# Shaping a minibinder for a tail assembly chaperone

An aspartate on one of the target's loops stands out at this site, because the starting binder closes around it with backbone hydrogen bonds and a salt bridge. The target is a tail assembly chaperone from Burkholderiaceae, possibly just one domain of it, and the binder is an 86-residue helical miniprotein.

Target sequence: MNSTVTIGGRTLPVPPASLKSIKRWLKAQQEYLDGSAEYLGELSEFIGATLTRERGGTPDLDRDWLDDVLDVTTIPVVLRAINTAGRIESGEGDQAQSTSTGTSSTPT

Starting binder: SEELRREVVEHLEKMKKKYLFLDAGIIEETIDKVRKAKSLERMIRIARRLLAFLKSKIEAGGKNVERYKEVYDGLYKIFKKLEAAQ

Computed backbone of the complex, before any changes:
Amino acid sequence: MNSTVTIGGRTLPVPPASLKSIKRWLKAQQEYLDGSAEYLGELSEFIGATLTRERGGTPDLDRDWLDDVLDVTTIPVVLRAINTAGRIESGEGDQAQSTSTGTSSTPT
Amino acid sequence: SEELRREVVEHLEKMKKKYLFLDAGIIEETIDKVRKAKSLERMIRIARRLLAFLKSKIEAGGKNVERYKEVYDGLYKIFKKLEAAQ
């Protein structure tokens, strides 16, 4: 099941975030206060890097357009879609998997 | 109970407005799941999962720890009411 998001009148495929992007984003969340210019810059980079991934993303996506359509209403939706893409193979994973990489194994 | 569901949703909505992008995707997802939960037991599981996530963020430290603590503490109080109602 493929994750998608509809923002700015477009429906975009949403791949899982890379480990590199996740590590960078987690570090930024520790280093910068929510809502600061630095925090928002790292947030934009995390979303942009993920949506433009070669595998499963849109490599030629206009990053200036993306920054125009990202706002307080669309960012939570996009972040949720990225989180879902990382957990899609563990459908019963409503549980709090650790904030790192989700697992695909299914207990019985 | 519907009153306890409302308390969870109201707290998380308030935190989302107060702390604009503090893991807003996970907060939004949790609000949606609580609104759709069909049992007290499911609400308890959803709340416990978010509490575990918030605790991991608090333990990681950094500039936003006090913000995560505020979300955690408010949710934990409601979670105890949920457990007591079970």

All structures here are computed, and changes in binding reflect a model's assessment of each variant's interface, not a measurement.

That aspartate is the target's Asp34, met by the binder's loop at positions 20 to 22 and by its Asn64 and Arg67. Nearby, binder Phe21 lies against target Leu40, Leu43, Val72 and Ile75, while the binder's second helix faces target Pro76, Arg80 and Arg87. Substitutions are always in the binder. Each trial is compared with the reference, the best design so far, which is initially the starting binder.

## The loops around the target's Asp34

How do Phe21Ile, Arg49His and Asn64Asp together alter the way the binder recognises the target? Predicted recognition worsens greatly. The model cannot place this variant reliably, so only the old contacts are known. Binder Phe21 fills a hydrophobic patch, Arg49 in the third helix rests against target Gln95, and loop residue Asn64 hydrogen-bonds to the backbone of target Gln29, Tyr32 and Asp34. Aspartate cannot donate such bonds and brings negative charge near Asp34, though any of the substitutions could be responsible.

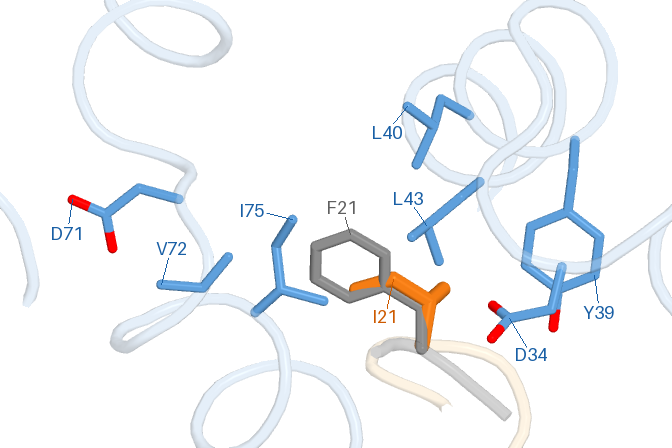
Phe21Ile laid onto the reference pose near target Leu40, Leu43, Val72 and Ile75, with the old side chain gray, the new one orange and target residues blue. Only one of the repeated predictions is pictured each time, with dashes for its possible hydrogen bonds; the text goes by what most predictions agree on, which may be fewer bonds.

Would the binder bind better or worse after Phe21Tyr, Glu29His and Arg67Tyr? Much worse, the model predicts, and again the placement is uncertain. Binder Glu29 in the second helix pairs with target Arg87, and Arg67 in the fourth with target Asp34. Neither replacement can keep that salt bridge, and Tyr21 would bring a hydroxyl to a greasy surface. These possible costs cannot be separated.

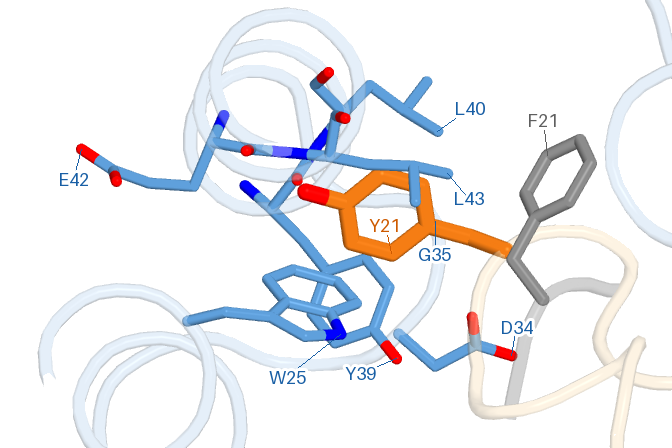
Phe21Tyr laid onto the reference pose near target Tyr39, Leu40 and Leu43.

What's the predicted binding outcome of Asp23Ser, Lys33Arg and Phe53Leu? No meaningful shift, so the reference stays. Binder loop residue Asp23 hydrogen-bonds to target Gln29, which serine only brushes, suggesting that the bond is dispensable. In the second helix, Lys33 sits near the like charge of target Arg87, whereas its replacement grazes target Ala96. Position 53, in the third helix, makes no lasting contact either way.

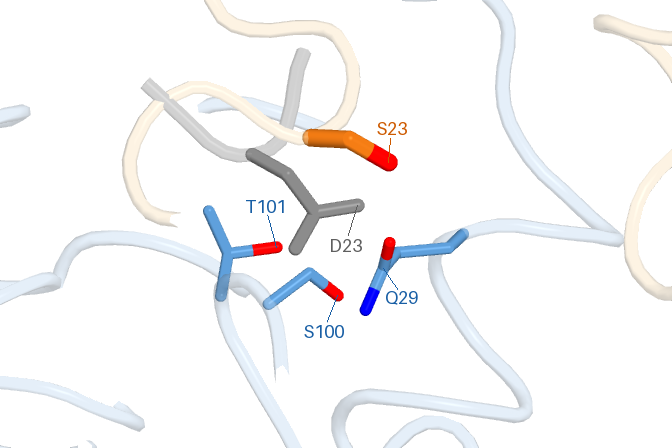
Asp23Ser with target Gln29, Ser100 and Thr101.

Judge the Leu20Pro variant: does predicted binding to the target drop? No, it climbs, and this becomes the reference. The backbone hydrogen bonds from binder positions 20 and 21 to target Asp34 disappear, and the proline only skims target Val72, so the contacts do not explain the gain. Proline restricts the backbone and may hold this loop in a useful shape.

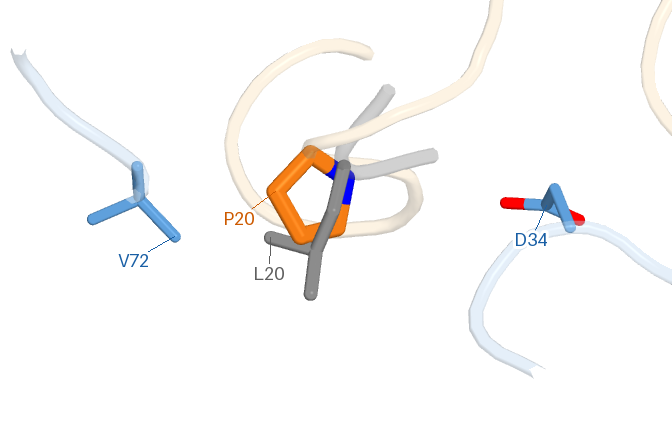
Leu20Pro with target Asp34 and Val72.

How does Phe21Leu, next along the loop, alter recognition? Predicted recognition worsens sharply. Leucine keeps the backbone hydrogen bond to target Tyr39, still meets target Leu40 and Ile75, and reaches Leu43, but gives up phenylalanine's packing against Tyr39 and Val72. Being hydrophobic is apparently not enough: the broad, flat ring seems to span this patch as a smaller, branched side chain cannot.

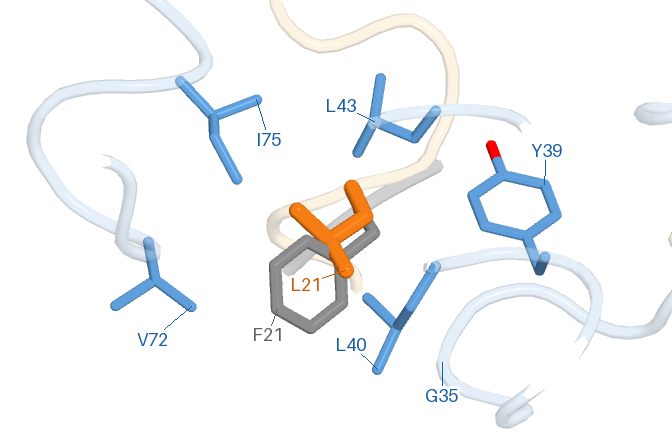
Phe21Leu among target Tyr39, Leu40, Leu43, Val72 and Ile75.

## The second helix and the flanking loops

Would the binder bind better or worse after Glu28Tyr, Ile46Val and Phe53Gln? Better, by prediction, and all three enter the reference. In the second helix, binder Glu28 touches only target Pro76, while tyrosine extends over Pro76, Val77 and Arg80 as the binder shifts position. An aromatic ring suits both nonpolar residues and the long side chain of arginine. Positions 46 and 53, in the third helix, make no stable contact, so tyrosine is the likeliest contributor, though it is not tested alone.

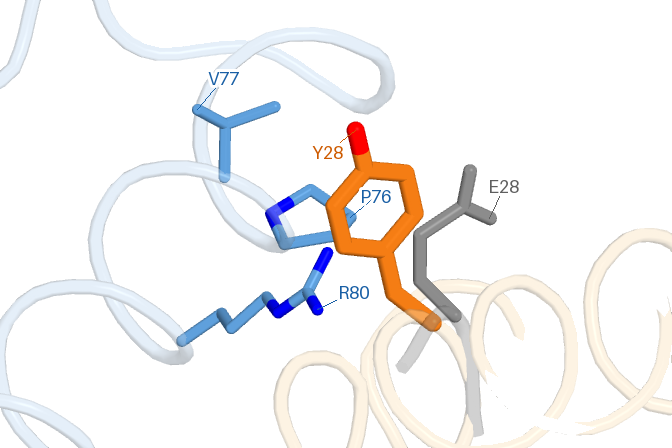
Glu28Tyr with target Pro76, Val77 and Arg80.

What's the binding outcome of Tyr19Gly, Pro20Asn, Asp32Thr and Lys63Glu? A large predicted reduction, with no dependable arrangement of the complex. The first two probably loosen the binder loop carrying Phe21, where Pro20 now rests against target Val72. Threonine cannot keep binder Asp32's salt bridge to target Arg80. Binder loop residue Lys63 bonds backbone to backbone with target Gln30 and lies along Glu31 and Tyr32, where glutamate might be repelled.

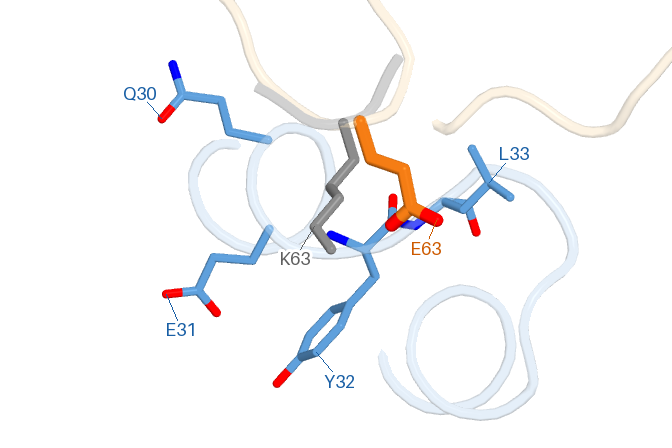
Lys63Glu laid onto the reference pose beside target Gln30, Glu31 and Tyr32.

Judge the Gly62Lys variant: does predicted binding drop? Yes, steeply, and the model no longer settles on a placement. Binder Gly62 makes only glancing contact with target Gln30, but it leads into the loop bearing Lys63 and Asn64. Glycine allows backbone angles that other residues resist, so lysine may distort this turn or simply crowd it.

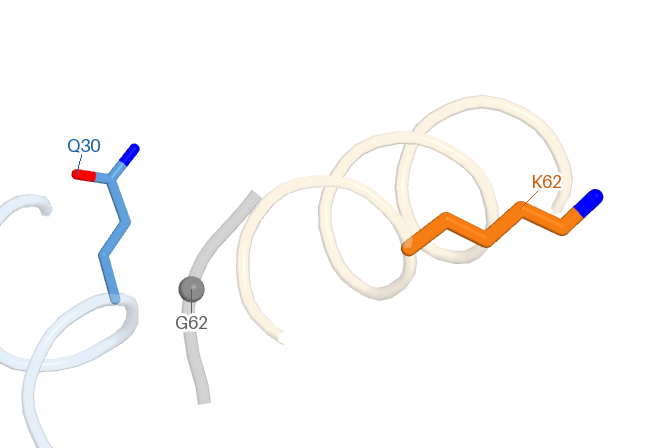
Gly62Lys laid onto the reference pose beside target Gln30.

How do Leu22Ile, Ala24Ile, Lys33Met and Arg42His alter recognition? It is predicted to worsen greatly. Binder Ile24, in the second helix, adds target Val72 and Ile75 to alanine's contact with Pro76. But the binder shifts: its Pro20 leaves Val72, its Phe21 leaves Leu43 and Ile75, and position 22 loses its backbone bond to target Asp34. Binder positions 33 and 42, marginal before, make no lasting contact. The bulkier Ile24 may be displacing its neighbours from their patch.

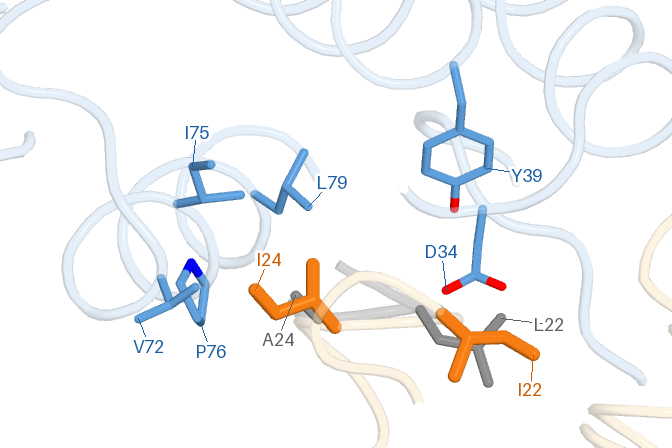
Ala24Ile and Leu22Ile with target Asp34, Val72, Ile75 and Pro76.

Would the binder bind better or worse after Ile26Thr? Neither, the prediction is similar and the reference stays. Both side chains at this second-helix position merely brush target Asn83 and the target's tail. Binder Glu29 also comes near the like charge of target Asp94, without evident cost. Position 26 seems peripheral enough to accept a smaller, polar residue.

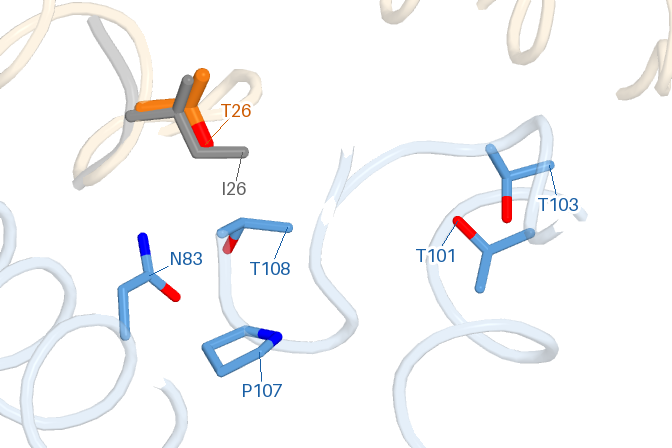
Ile26Thr with target Asn83, Thr101, Pro107 and Thr108.

What's the binding outcome of Asp23Met, Ile26Thr, Lys33Arg and Tyr68Leu? A predicted improvement, and all four are carried forward. The contacts offer little explanation. Binder Met23 grazes target Tyr39, Thr26 grazes target Asn83, and Arg33 remains near target Arg87. Leu68, in the fourth helix, loses tyrosine's faint contact with target Gln29, and binder Phe21 slips off target Leu43. Ile26Thr is neutral alone, so the gain probably needs at least one of the others.

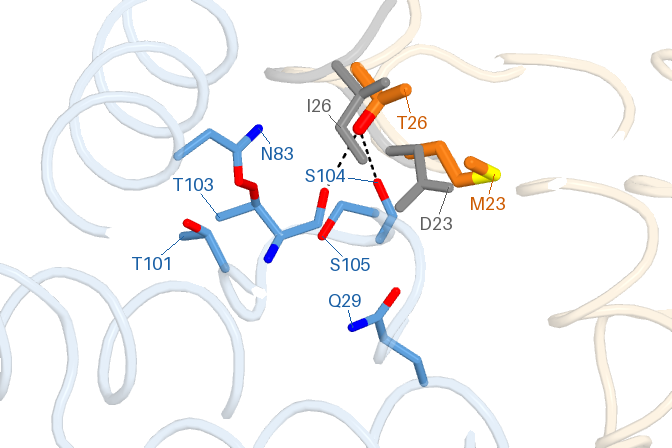
Ile26Thr and Asp23Met with target Gln29, Asn83 and Thr101.

Judge the variant with Phe21Met, Glu29Asp, Arg33Ala and Asn64Gln: does predicted binding drop? Yes, heavily, leaving no trustworthy placement. Flexible methionine replaces the ring that covers target Tyr39, Leu40, Val72 and Ile75. Glutamine keeps binder Asn64's amide but lengthens its reach, which could misalign the bonds to the target's backbone. Both are plausible causes, although the second-helix substitutions, near target Arg80 and Arg87, cannot be excluded.

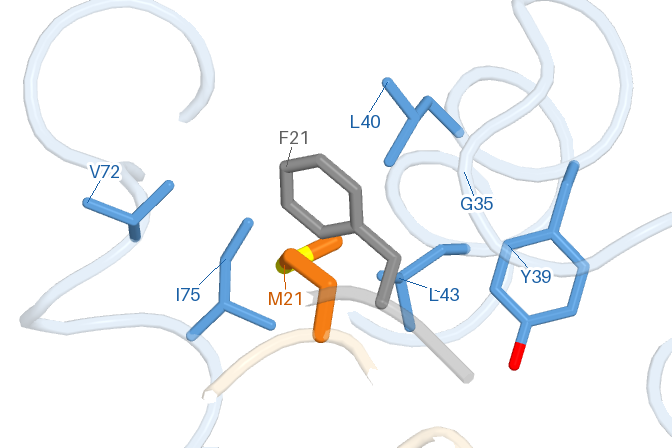
Phe21Met laid onto the reference pose near target Tyr39, Leu40, Val72 and Ile75.

## The helices facing the target's Arg80 and Gln29

How do Glu29Lys, Gln53Ile and Lys57Arg alter recognition? Predicted recognition worsens. Binder Lys29 still lies against target Arg80, but now puts positive charge beside positive charge, a likely cost. In the third helix, Arg57 keeps lysine's hydrogen bond to target Gln29 and trades contact with target Thr108 for a bond to the backbone of Pro107. Binder position 53 only skims the target's tail, before and after.

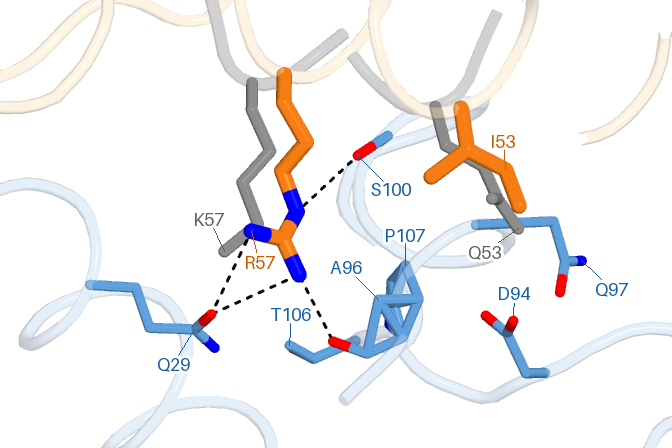
Lys57Arg and Gln53Ile with target Gln29, Thr106 and Pro107.

Would the binder bind better or worse after Tyr28Glu, Arg33Lys and Gln53Phe, which restore starting residues? Worse, according to the model. Binder Glu28 keeps target Pro76 but loses Val77 and Arg80. Positions 33 and 53 remain marginal, and binder Phe21 regains target Leu43 without rescuing the result. This strengthens the case for the ring at 28 without isolating it.

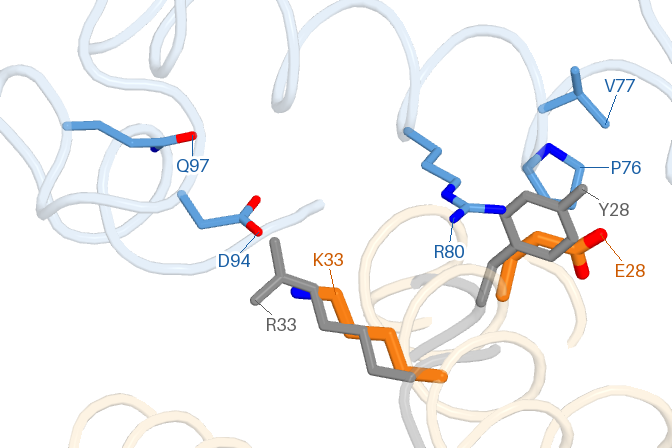
Tyr28Glu and Arg33Lys with target Pro76, Val77 and Arg80.

What's the binding outcome of Tyr28Arg, Glu29Arg, Lys57Arg and Ala60Pro? A large predicted reduction, with the binder's position unresolved. Arginines replace a ring and an acid that both lie against target Arg80, inviting repulsion. Proline at binder position 60, near target Gln30, could also disrupt the end of the third helix. The part played by Arg57 is unknown.

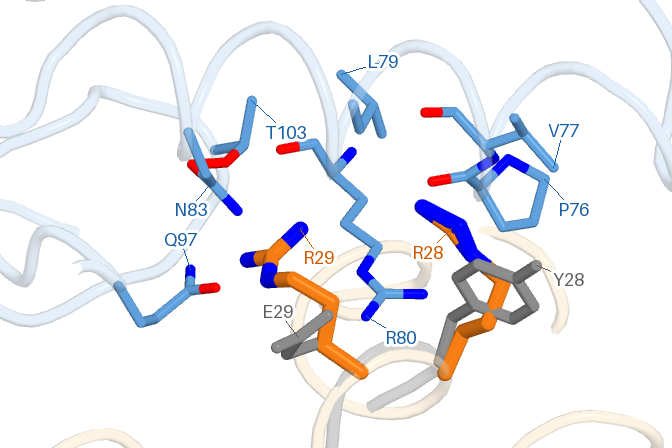
Tyr28Arg and Glu29Arg laid onto the reference pose near target Pro76, Val77 and Arg80.

Judge the variant with Glu29Asp, Gln53Ile and Lys77Glu: does predicted binding drop? No, it holds steady, and the reference is kept. Binder Asp29 stays against target Arg80 and forms a salt bridge with it, so the shorter acid appears to serve as well. Neither Ile53 nor Glu77, in the binder's fourth helix, engages the target consistently.

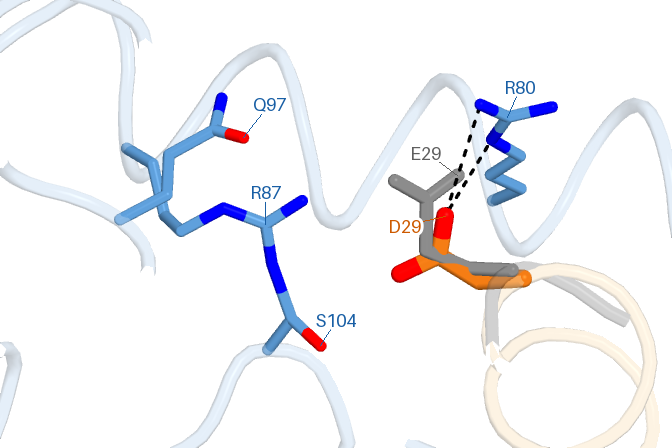
Glu29Asp with target Arg80 and Arg87.

How does Lys57Ser alter recognition? Predicted recognition is essentially unchanged, and the reference stands. Serine loses both the hydrogen bond to target Gln29 and the contact with target Thr108. Those interactions evidently add little, perhaps because a flexible lysine can bond to water about as well.

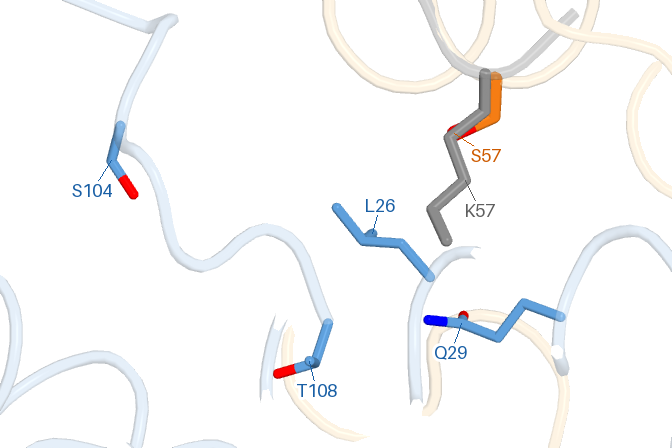
Lys57Ser with target Gln29 and Thr108.

Would the binder bind better or worse after Pro20Met, Met23Ala, Tyr28Phe and Ala60Val? Far worse, the model predicts, despite several added contacts. Binder Met20 presses against target Val72, Val60 against target Gln30, and Phe28 keeps tyrosine's partners, while Ala23 only brushes the target's tail. Binder positions 21 and 22 regain backbone bonds to target Asp34, and Phe21 reaches Leu43. However, Phe21 stops packing against target Tyr39, as does binder Arg67 against Asp34. Removing the proline may reset the loop, though no substitution is isolated.

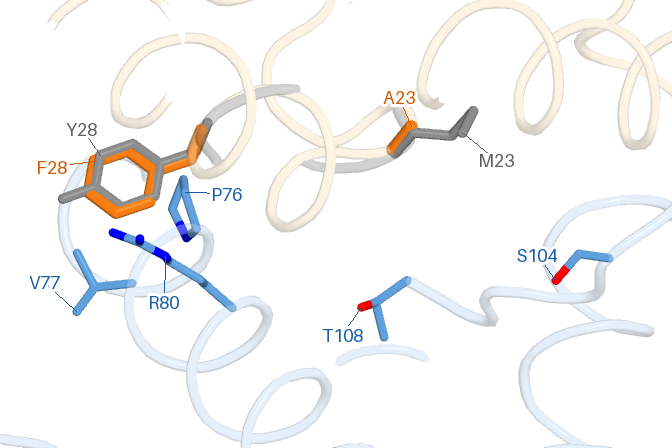
Tyr28Phe and Met23Ala with target Pro76, Val77, Arg80 and Thr108.

What's the binding outcome of Glu29Gln? A predicted reduction. Binder Gln29 stays against target Arg80 and even hydrogen-bonds to it, while the binder shifts position. Glutamine has nearly glutamate's shape without its charge. Together with the tolerated aspartate and the poorer variants carrying lysine, arginine or histidine, this suggests that negative charge matters here.

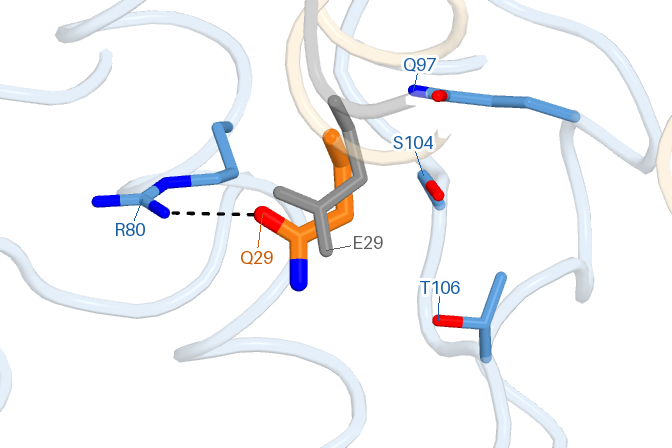
Glu29Gln with target Arg80.

## The interface as a whole

The best design carries Leu20Pro, Asp23Met, Ile26Thr, Glu28Tyr, Lys33Arg, Ile46Val, Phe53Gln and Tyr68Leu. Its interface is modelled with confidence, and it is predicted to bind far better than the starting binder.

Final binder: SEELRREVVEHLEKMKKKYPFLMAGTIYETIDRVRKAKSLERMIRVARRLLAQLKSKIEAGGKNVERLKEVYDGLYKIFKKLEAAQ

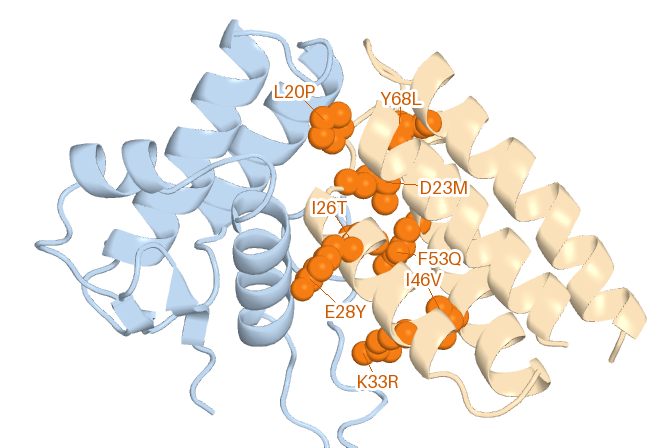
The final complex, with the target pale blue, the binder pale orange and side chains that differ from the start as orange spheres.

The predictions favor phenylalanine at binder position 21, spanning target Tyr39, Leu40, Val72 and Ile75, with proline before it and probably a small residue at 24. Along the second helix, they favor tyrosine at 28 over target Pro76, Val77 and Arg80, and acids at 29 and 32 beside that arginine. Around the target's Gln29 to Asp34 stretch, they favor keeping binder Gly62, Lys63, Asn64 and Arg67, although only the glycine is tested alone. Binder positions 26, 53 and 57 appear more forgiving.

They argue against replacing the Phe21 ring, putting a long side chain at 62, or making position 29 neutral or positive. Extra contacts offer no assurance of better predicted binding, especially when they come with a disturbed Phe21.